Substitutions in a minibinder against a LytB N-terminal domain-containing protein

The target was the sporulation stage II protein D amidase enhancer LytB N-terminal domain-containing protein from the Patescibacteria group, and the sequence used may represent a single domain. The site was a largely helical surface with adjoining loops, which a 67-residue minibinder faced with two helices.

Target sequence: MKTLIVAARTYAYYYIKQGGKYGTDELYQLDNTPSCQLYKGYGREALASDIVRAVTETKGEIITYNGQAIVAAYSSGAPEVYTDGTRSACSVWSGKYCQTGFEYLSGGIKDPAGAPYTRTTCGADNHCAGMSAAGGRQLINNGKNYKEVLMYYYKGTLIGKAY

Starting binder sequence: MSREELKREFAAFMAEYKADAAEFVKAAQEAKKNPTPETKKEYLKKGEELIESGLYLRFFIMFILNN

Predicted complex (target, then binder):
């Protein structure tokens, strides 16, 4: 849960730092980031208190690359991510994110064996760029903490507090 | 958790989110109209507050209400 919370916070923080390039209504719509990144199968046993604790305990934590908040893309993942690795954001978003400063989205990051997939293919509603939620969950099950999972998928990044 | 408890928790998260959203909109408009270090700082502060209330609401919807 903390893994997804920190990624979602980082994504929102990135766009707030851009001075609201998408407008104030778009910032509200960024709180609906799941439409751009799929939240699948996570935490069916979660309690409201678990959500409150996870958000509170990670308050202000973001993922940085060269001192800047990242575009923390993520998806459900699919068996392809075990075999071929994550897709590059450059490819998924038609040349966006191909430039210097987005190396953490270059793709090729393989999921661990046994990742609990809820999707079978990468596609329009499961882009497979950035962090694999299924792969991240399996890393947690294998004993990694949430920071280790984030830095595994977003290579060259650090976890820090923006506030 | 009972249905009534879920409705009360959802309403509380929604109310906090809506209040923070209103404050963020005001701060964003002021920073656009009058871009000073002070208005930009307030914009960022209100944005950070909105991020936190938005996370509570979004993850409550995703993991509690949509099960």
């Amino acid at each position: 849960m903390k893994t997804l919370i920190v990624a979602a916070r980082t994504y929102a923080y990135y766009y707030i730092k851009q001075g609201g390039k998408y407008g104030t209504d778009e910032l509200y719509q960024l709180d609906n980031t799941p439409s751009c990144q799929l939240y699948k199968g996570y935490g069916r046993e979660a309690l409201a208190s678990d959500i409150v604790r996870a958000v509170t305990e990670t308050k202000g934590e973001i993922i940085t690359y060269n001192g800047q908040a990242i575009v923390a893309a993520y998806s459900s993942g699919a068996p392809e991510v075990y075999t071929d690795g994550t897709r590059s954001a450059c490819s998924v978003w038609s040349g966006k994110y191909c430039q210097t400063g987005f190396e953490y989205l270059s793709g090729g990051i393989k999921d661990p064996a046994g990742a609990p997939y809820t999707r079978t293919t990468c596609g329009a509603d499961n882009h497979c760029a950035g962090m694999s939620a299924a792969g991240g969950r399996q890393l947690i099950n294998n004993g990694k903490n949430y920071k280790e999972v984030l830095m595994y998928y977003y290579k060259g990044t650090l976890i820090g507090k923006a506030y | 958790m009972s249905r009534e408890e879920l409705k009360r928790e959802f309403a509380a998260f929604m109310a906090e989110y809506k209040a923070d959203a209103a404050e963020f909109v005001k701060a964003a408009q002021e920073a656009k109209k009058n871009p000073t270090p002070e208005t930009k700082k307030e914009y960022l502060k209100k944005g950070e507050e909105l991020i936190e209330s938005g996370l509570y609401l979004r993850f409550f919807i995703m993991f509690i209400l949509n099960n």

All structures and binding outcomes described here were computed, and none was measured. Each step was made from, and compared with, the best design up to that point, termed the reference.

Step 1. For tyrosine 43 to leucine, isoleucine 64 to arginine and asparagine 67 to glutamine, the model output was impaired binding. Binder Tyr43 had rested on target Ile16 and hydrogen-bonded to the backbone of Ile16 and Gly20, whereas leucine met only target Tyr22. Binder Arg64 formed a salt bridge with target Glu45 but gave up the isoleucine's contacts with Ala48 and Ile51, and binder Gln67 hydrogen-bonded to the backbone of target Arg44. The new polar contacts apparently did not repay the losses, and the starting design remained the reference.

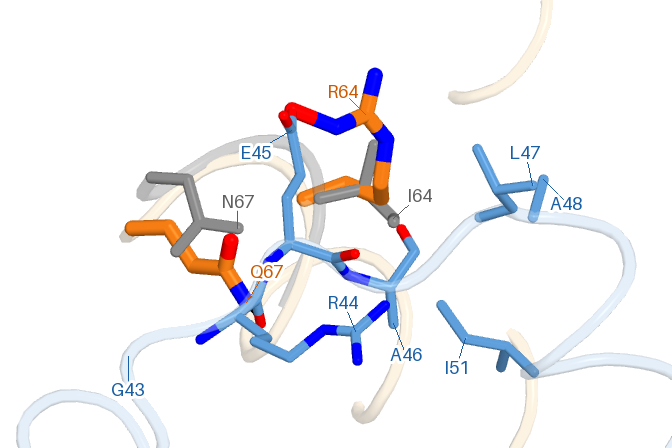
Isoleucine 64 to arginine and asparagine 67 to glutamine near target Arg44, Glu45 and Leu47, with old side chains gray, new ones orange and target residues blue. Only one of the repeated predictions is pictured each time, with dashes for its possible hydrogen bonds; the text follows the consensus of the predictions, so the two can differ.

Step 2. Together, glutamate 9 to leucine, alanine 22 to isoleucine and leucine 55 to methionine were predicted to be detrimental to binding. Binder position 9 only grazed target Ala48, and position 22 had no stable contact. Binder Met55 retained the leucine's partners, target Ala8, Arg9 and Val55, so the contacts did not explain the decline. The set was discarded.

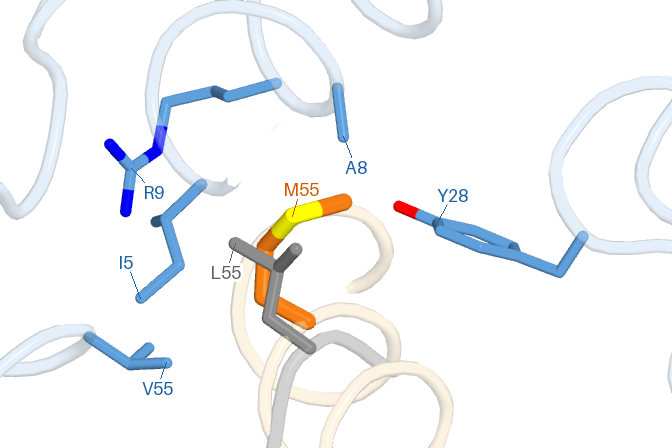
Leucine 55 to methionine beside target Ala8, Arg9 and Val55.

Step 3. The tyrosine 56 to leucine variant showed better predicted binding. Leucine preserved the packing against target Val52 and Val55 while losing the tyrosine's hydrogen bond to Thr56. That bond was evidently dispensable, and a side chain less bulky than an aromatic ring may have fitted the valines more easily. This variant became the reference.

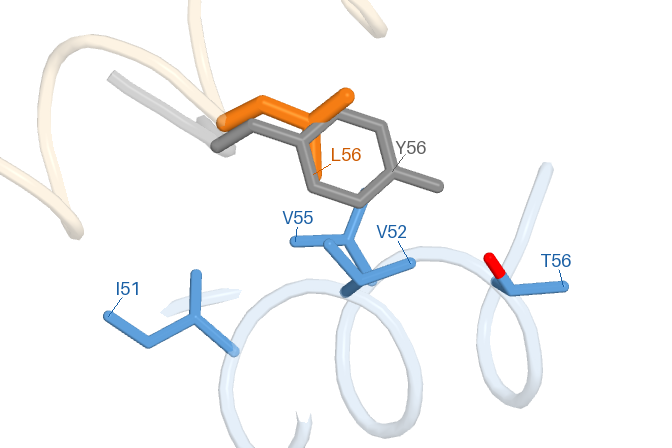
Tyrosine 56 to leucine beside target Val52, Val55 and Thr56.

Step 4. Under phenylalanine 13 to leucine, leucine 50 to tyrosine and asparagine 66 to glutamine, the computed affinity moved downward. Binder Leu13 no longer reached target Val52, and binder Tyr50 exchanged packing on target Thr24 for glancing contact with Leu27 and Tyr28. Binder position 66 lost a marginal contact with target Lys40. Reduced nonpolar packing was a plausible cause, although no substitution was tested alone. The reference was retained.

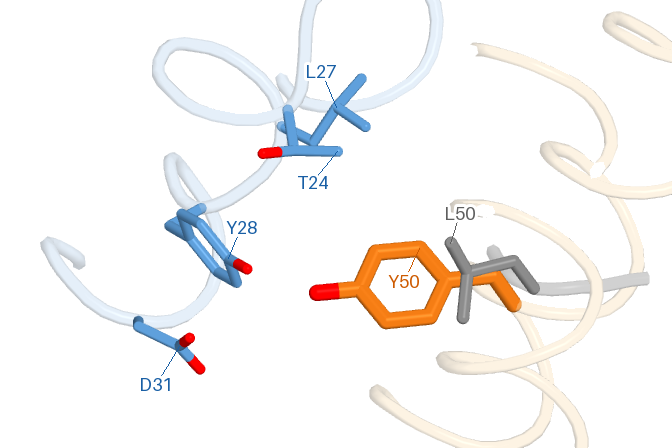
Leucine 50 to tyrosine beside target Thr24, Leu27 and Tyr28.

Step 5. For glutamate 52 to leucine, the model output was severely impaired binding. Binder Glu52 had formed a salt bridge with target Arg9, hydrogen-bonded to Tyr163 and lain against Lys59 and Tyr163. Leucine can supply neither polar interaction, and the variant could not be placed reliably on the target, which suggested that the carboxylate anchored the binder at this basic patch. Glu52 was kept.

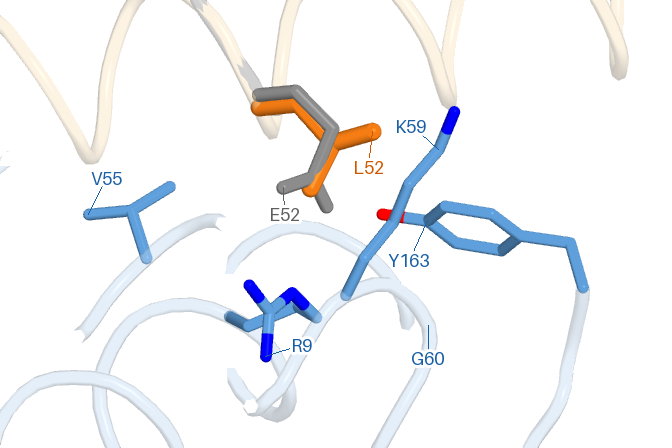
Glutamate 52 to leucine, overlaid on the reference pose, with target Arg9, Lys59 and Tyr163.

Step 6. In combination, glutamate 52 to leucine, isoleucine 64 to valine and asparagine 67 to methionine were predicted to be highly detrimental to binding. Again no dependable pose emerged. Removal of the binder's salt bridge to target Arg9 had accompanied the same result in step 5, so Leu52 was probably sufficient, and little could be inferred about the other substitutions. None was adopted.

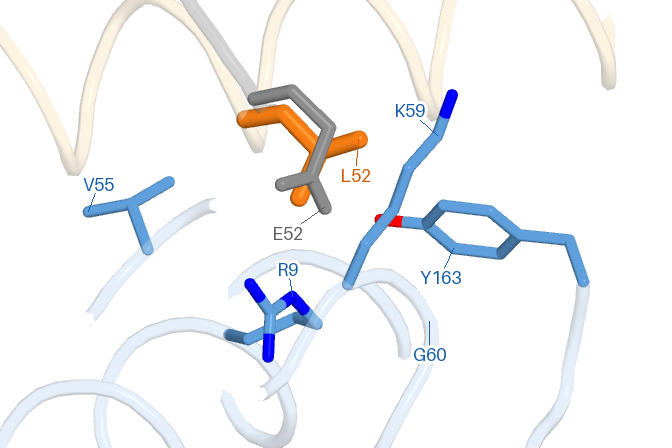
Glutamate 52 to leucine in the triple variant, overlaid on the reference pose, with target Arg9, Lys59 and Tyr163.

Step 7. The variant carrying leucine 6 to lysine, lysine 41 to alanine and isoleucine 64 to valine showed better predicted binding. Binder Lys6 newly brushed target Gly43, while binder position 41 still had no stable contact. The smaller binder Val64 stayed on target Leu47 but left Ile51, and the pose shifted. The gain may have come from this repositioning, since the local contacts did not account for it. All three substitutions entered the reference.

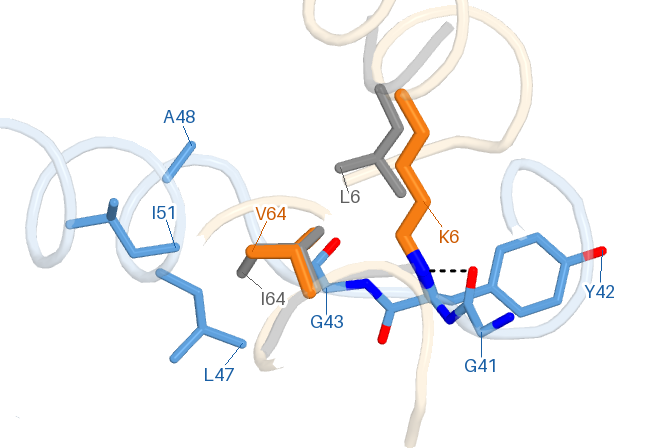
Isoleucine 64 to valine and leucine 6 to lysine near target Gly43, Leu47 and Ile51, with the old binder overlaid on the new pose.

Step 8. Under leucine 55 to glutamine, phenylalanine 59 to aspartate and isoleucine 61 to serine, the computed affinity fell steeply. Binder Phe59 had covered target Leu4, Ile5, Ala8 and Ile51, and binder Leu55 had lain on target Ala8, Arg9 and Val55. Binder Ile61 had no lasting contact. The variant had no reliable pose, probably because burying polar or charged groups against this largely nonpolar surface is costly. It was discarded.

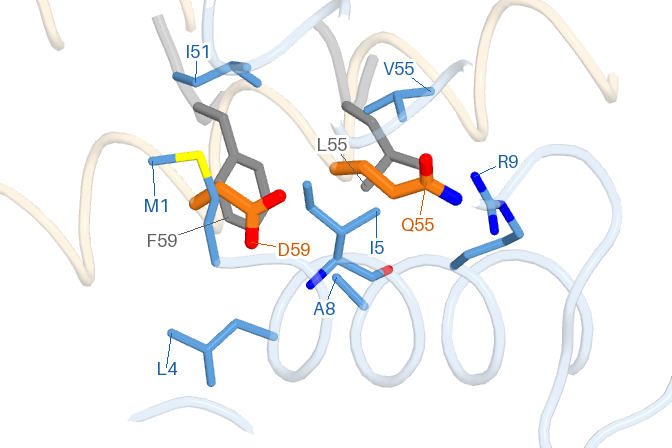
Phenylalanine 59 to aspartate and leucine 55 to glutamine near target Leu4, Ile5, Ala8 and Val55.

Step 9. For lysine 6 to tyrosine, phenylalanine 60 to valine and isoleucine 61 to histidine, the model output was greatly impaired binding. Binder Phe60 had rested on target Ala48, whereas valine met Ile51 instead. Neither Tyr6 nor His61 of the binder engaged the target steadily. Loss of the large ring may have left the interface underfilled, but its effect was not isolated. The reference was unchanged.

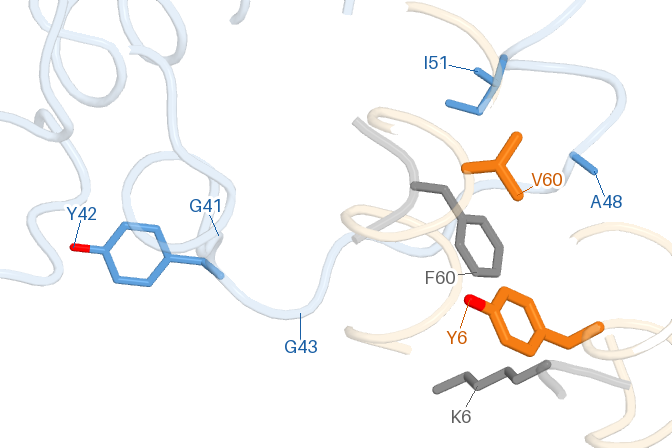
Phenylalanine 60 to valine and lysine 6 to tyrosine near target Gly43, Ala48 and Ile51.

Step 10. Together, arginine 3 to serine, leucine 55 to phenylalanine and phenylalanine 60 to methionine were predicted to be strongly detrimental to binding. Binder position 3 remained out of contact, and positions 55 and 60 both lost their packing. The pose shifted, separating binder Phe13, Phe59 and Phe63 from target Val52, Leu4 and Met1, respectively. One interpretation was that a ring crowded the space at position 55 while methionine filled less of that at 60. The set was not kept.

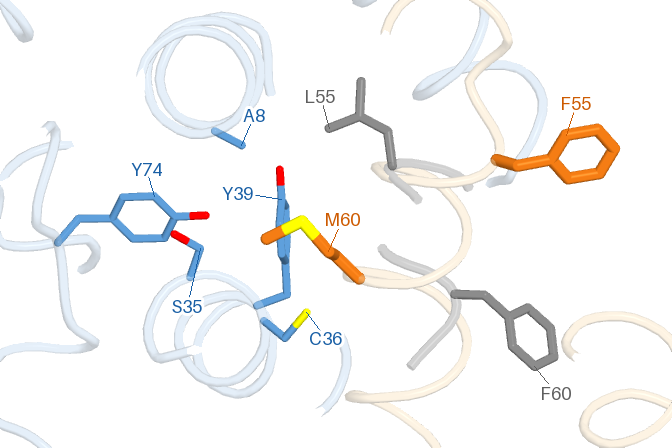
Leucine 55 to phenylalanine and phenylalanine 60 to methionine with target Ala8, Tyr39 and Tyr74, the old binder overlaid on the new pose.

Step 11. The variant carrying tyrosine 17 to phenylalanine, leucine 56 to lysine and asparagine 67 to glutamine showed essentially unchanged predicted binding. Binder Phe17 still lay against target Tyr28, suggesting that the hydroxyl was unnecessary. Binder Lys56 kept target Val55, perhaps through its aliphatic stem, but lost Ile51 and Val52. New packing of binder Gln67 on target Lys40 and binder Phe63 on target Tyr39 may have compensated. The reference stood.

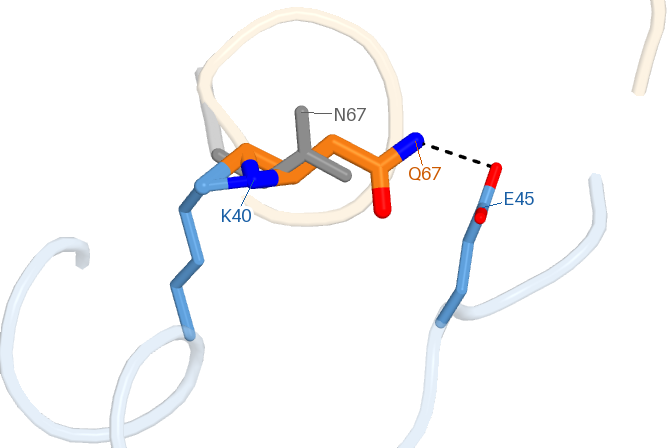
Asparagine 67 to glutamine near target Lys40 and Glu45, with the old binder overlaid on the new pose.

Step 12. Under lysine 6 to aspartate, tyrosine 43 to histidine and phenylalanine 59 to lysine, the computed affinity dropped sharply. In a shifted pose, binder Lys59 retained target Ile51 but lost Leu4, Ile5 and Ala8. Binder His43 met target Tyr22 in place of the tyrosine's packing and hydrogen bond at Ile16, and binder Asp6 had no stable contact. As in step 8, a charge at position 59 seemed poorly suited to the nonpolar patch, although the other substitutions may have contributed. The variant was discarded.

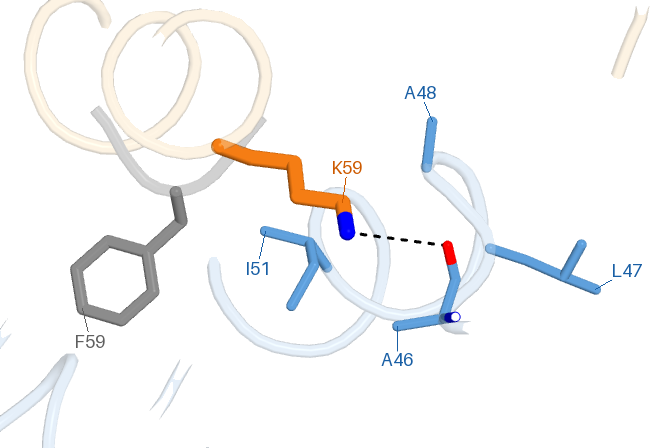
Phenylalanine 59 to lysine near target Leu47, Ala48 and Ile51, with the old binder overlaid on the new pose.

Step 13. For asparagine 67 to histidine, the model output was essentially unaltered binding. The asparagine had only skimmed target Gly41, Tyr42 and Gly43, whereas histidine lay against target Arg44 and Glu45 and hydrogen-bonded to their backbone. Binder Lys6 also gained a salt bridge with target Glu45. Such contacts near the chain ends may have been too exposed or mobile to add much. Asn67 was retained.

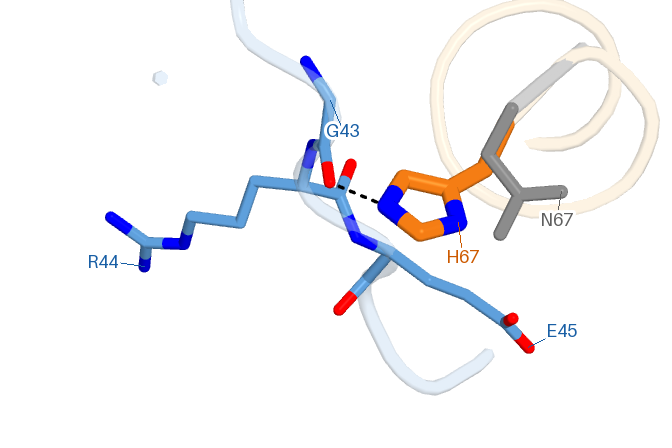
Asparagine 67 to histidine near target Gly43, Arg44 and Glu45, with the old binder overlaid on the new pose.

Step 14. In combination, phenylalanine 24 to leucine, glutamate 52 to lysine and leucine 65 to phenylalanine were predicted to be severely detrimental to binding. Binder Phe24 had contacted target Thr24, while binder Leu65 had no regular partner. The variant could not be positioned with confidence. Charge reversal beside target Arg9 and Lys59 was the likeliest cause, consistent with step 5. None of the substitutions was adopted.

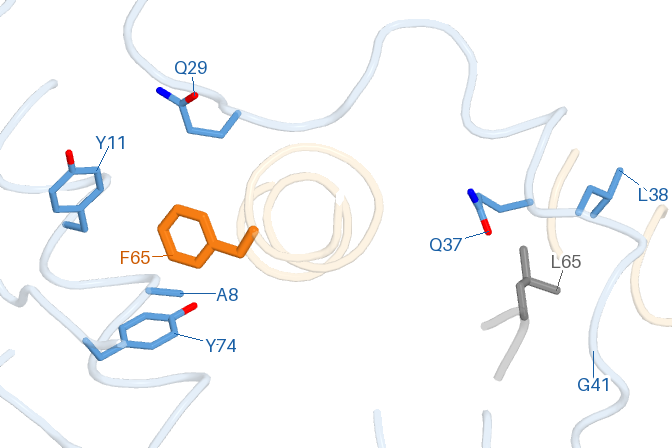
Leucine 65 to phenylalanine, overlaid on the reference pose, with target Tyr11, Gln37, Leu38 and Tyr74.

Step 15. The arginine 58 to lysine variant showed about the same predicted binding. The arginine had lightly touched target Ala8 and Leu30, and lysine settled against Tyr28 instead. This position appeared to accept either long, positive side chain, and Arg58 was kept.

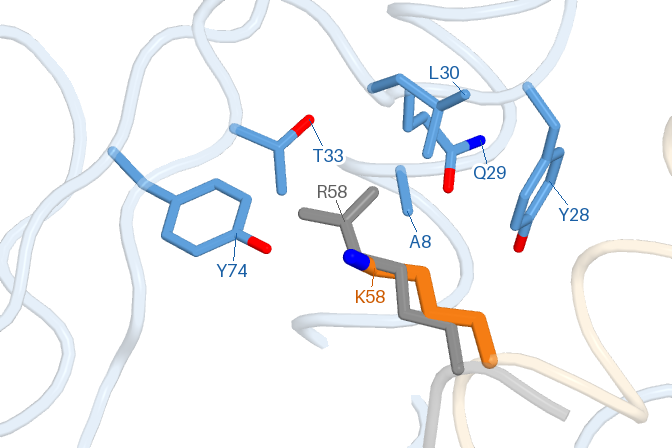
Arginine 58 to lysine beside target Ala8, Tyr28 and Leu30.

Step 16. Under phenylalanine 24 to tyrosine, the computed affinity did not move appreciably. The ring stayed on target Thr24 and additionally reached Ile16, while binder Ala21 also met target Thr24. Either aromatic residue seemed adequate, and the reference was retained.

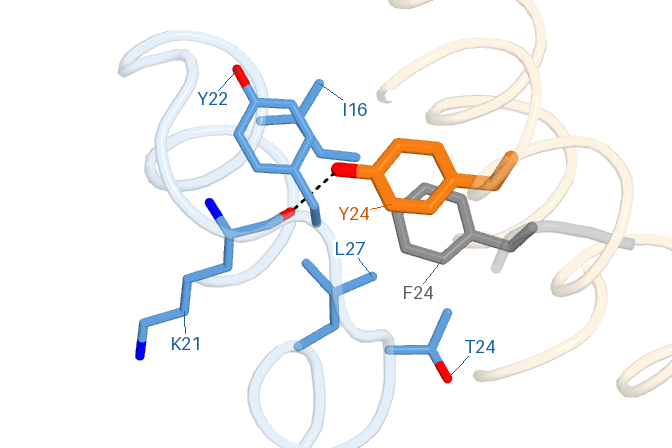
Phenylalanine 24 to tyrosine beside target Ile16, Thr24 and Leu27.

The best design overall arose in step 7 and carried leucine 6 to lysine, lysine 41 to alanine, tyrosine 56 to leucine and isoleucine 64 to valine. Its predicted binding was far better than that of the starting design, and its interface was modelled with confidence.

Final binder sequence: MSREEKKREFAAFMAEYKADAAEFVKAAQEAKKNPTPETKAEYLKKGEELIESGLLLRFFIMFVLNN

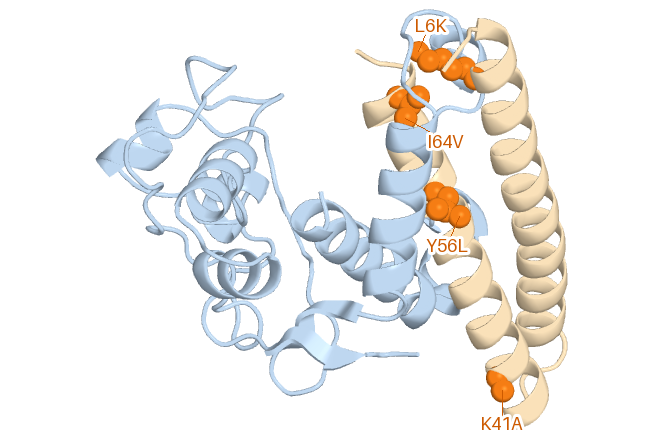
The final complex, with the target pale blue, the binder pale orange and side chains that differ from the start as orange spheres.

The predictions favored a second helix that paired an acidic anchor with a nonpolar face. Binder Glu52, opposite target Arg9, Lys59 and Tyr163, was the clearest requirement, and leucine was preferred to tyrosine at position 56, opposite target Val52 and Val55. Combined substitutions gave less direct support to binder Leu55 on target Ala8 and Val55, Phe59 on target Leu4 and Ile5, Phe60 on target Ala48, Phe13 on target Val52, Tyr43 on target Ile16 and a compact nonpolar residue at position 64 on target Leu47. Binder Ile51 also packed into the site but was never varied. The predictions disfavored designs that removed or reversed the charge at position 52, placed a charge at 59, replaced Leu55 or gave up the ring at 60. Conservative substitutions at 17, 24 and 58 were tolerated, and extra contacts at the C-terminus brought no clear predicted gain.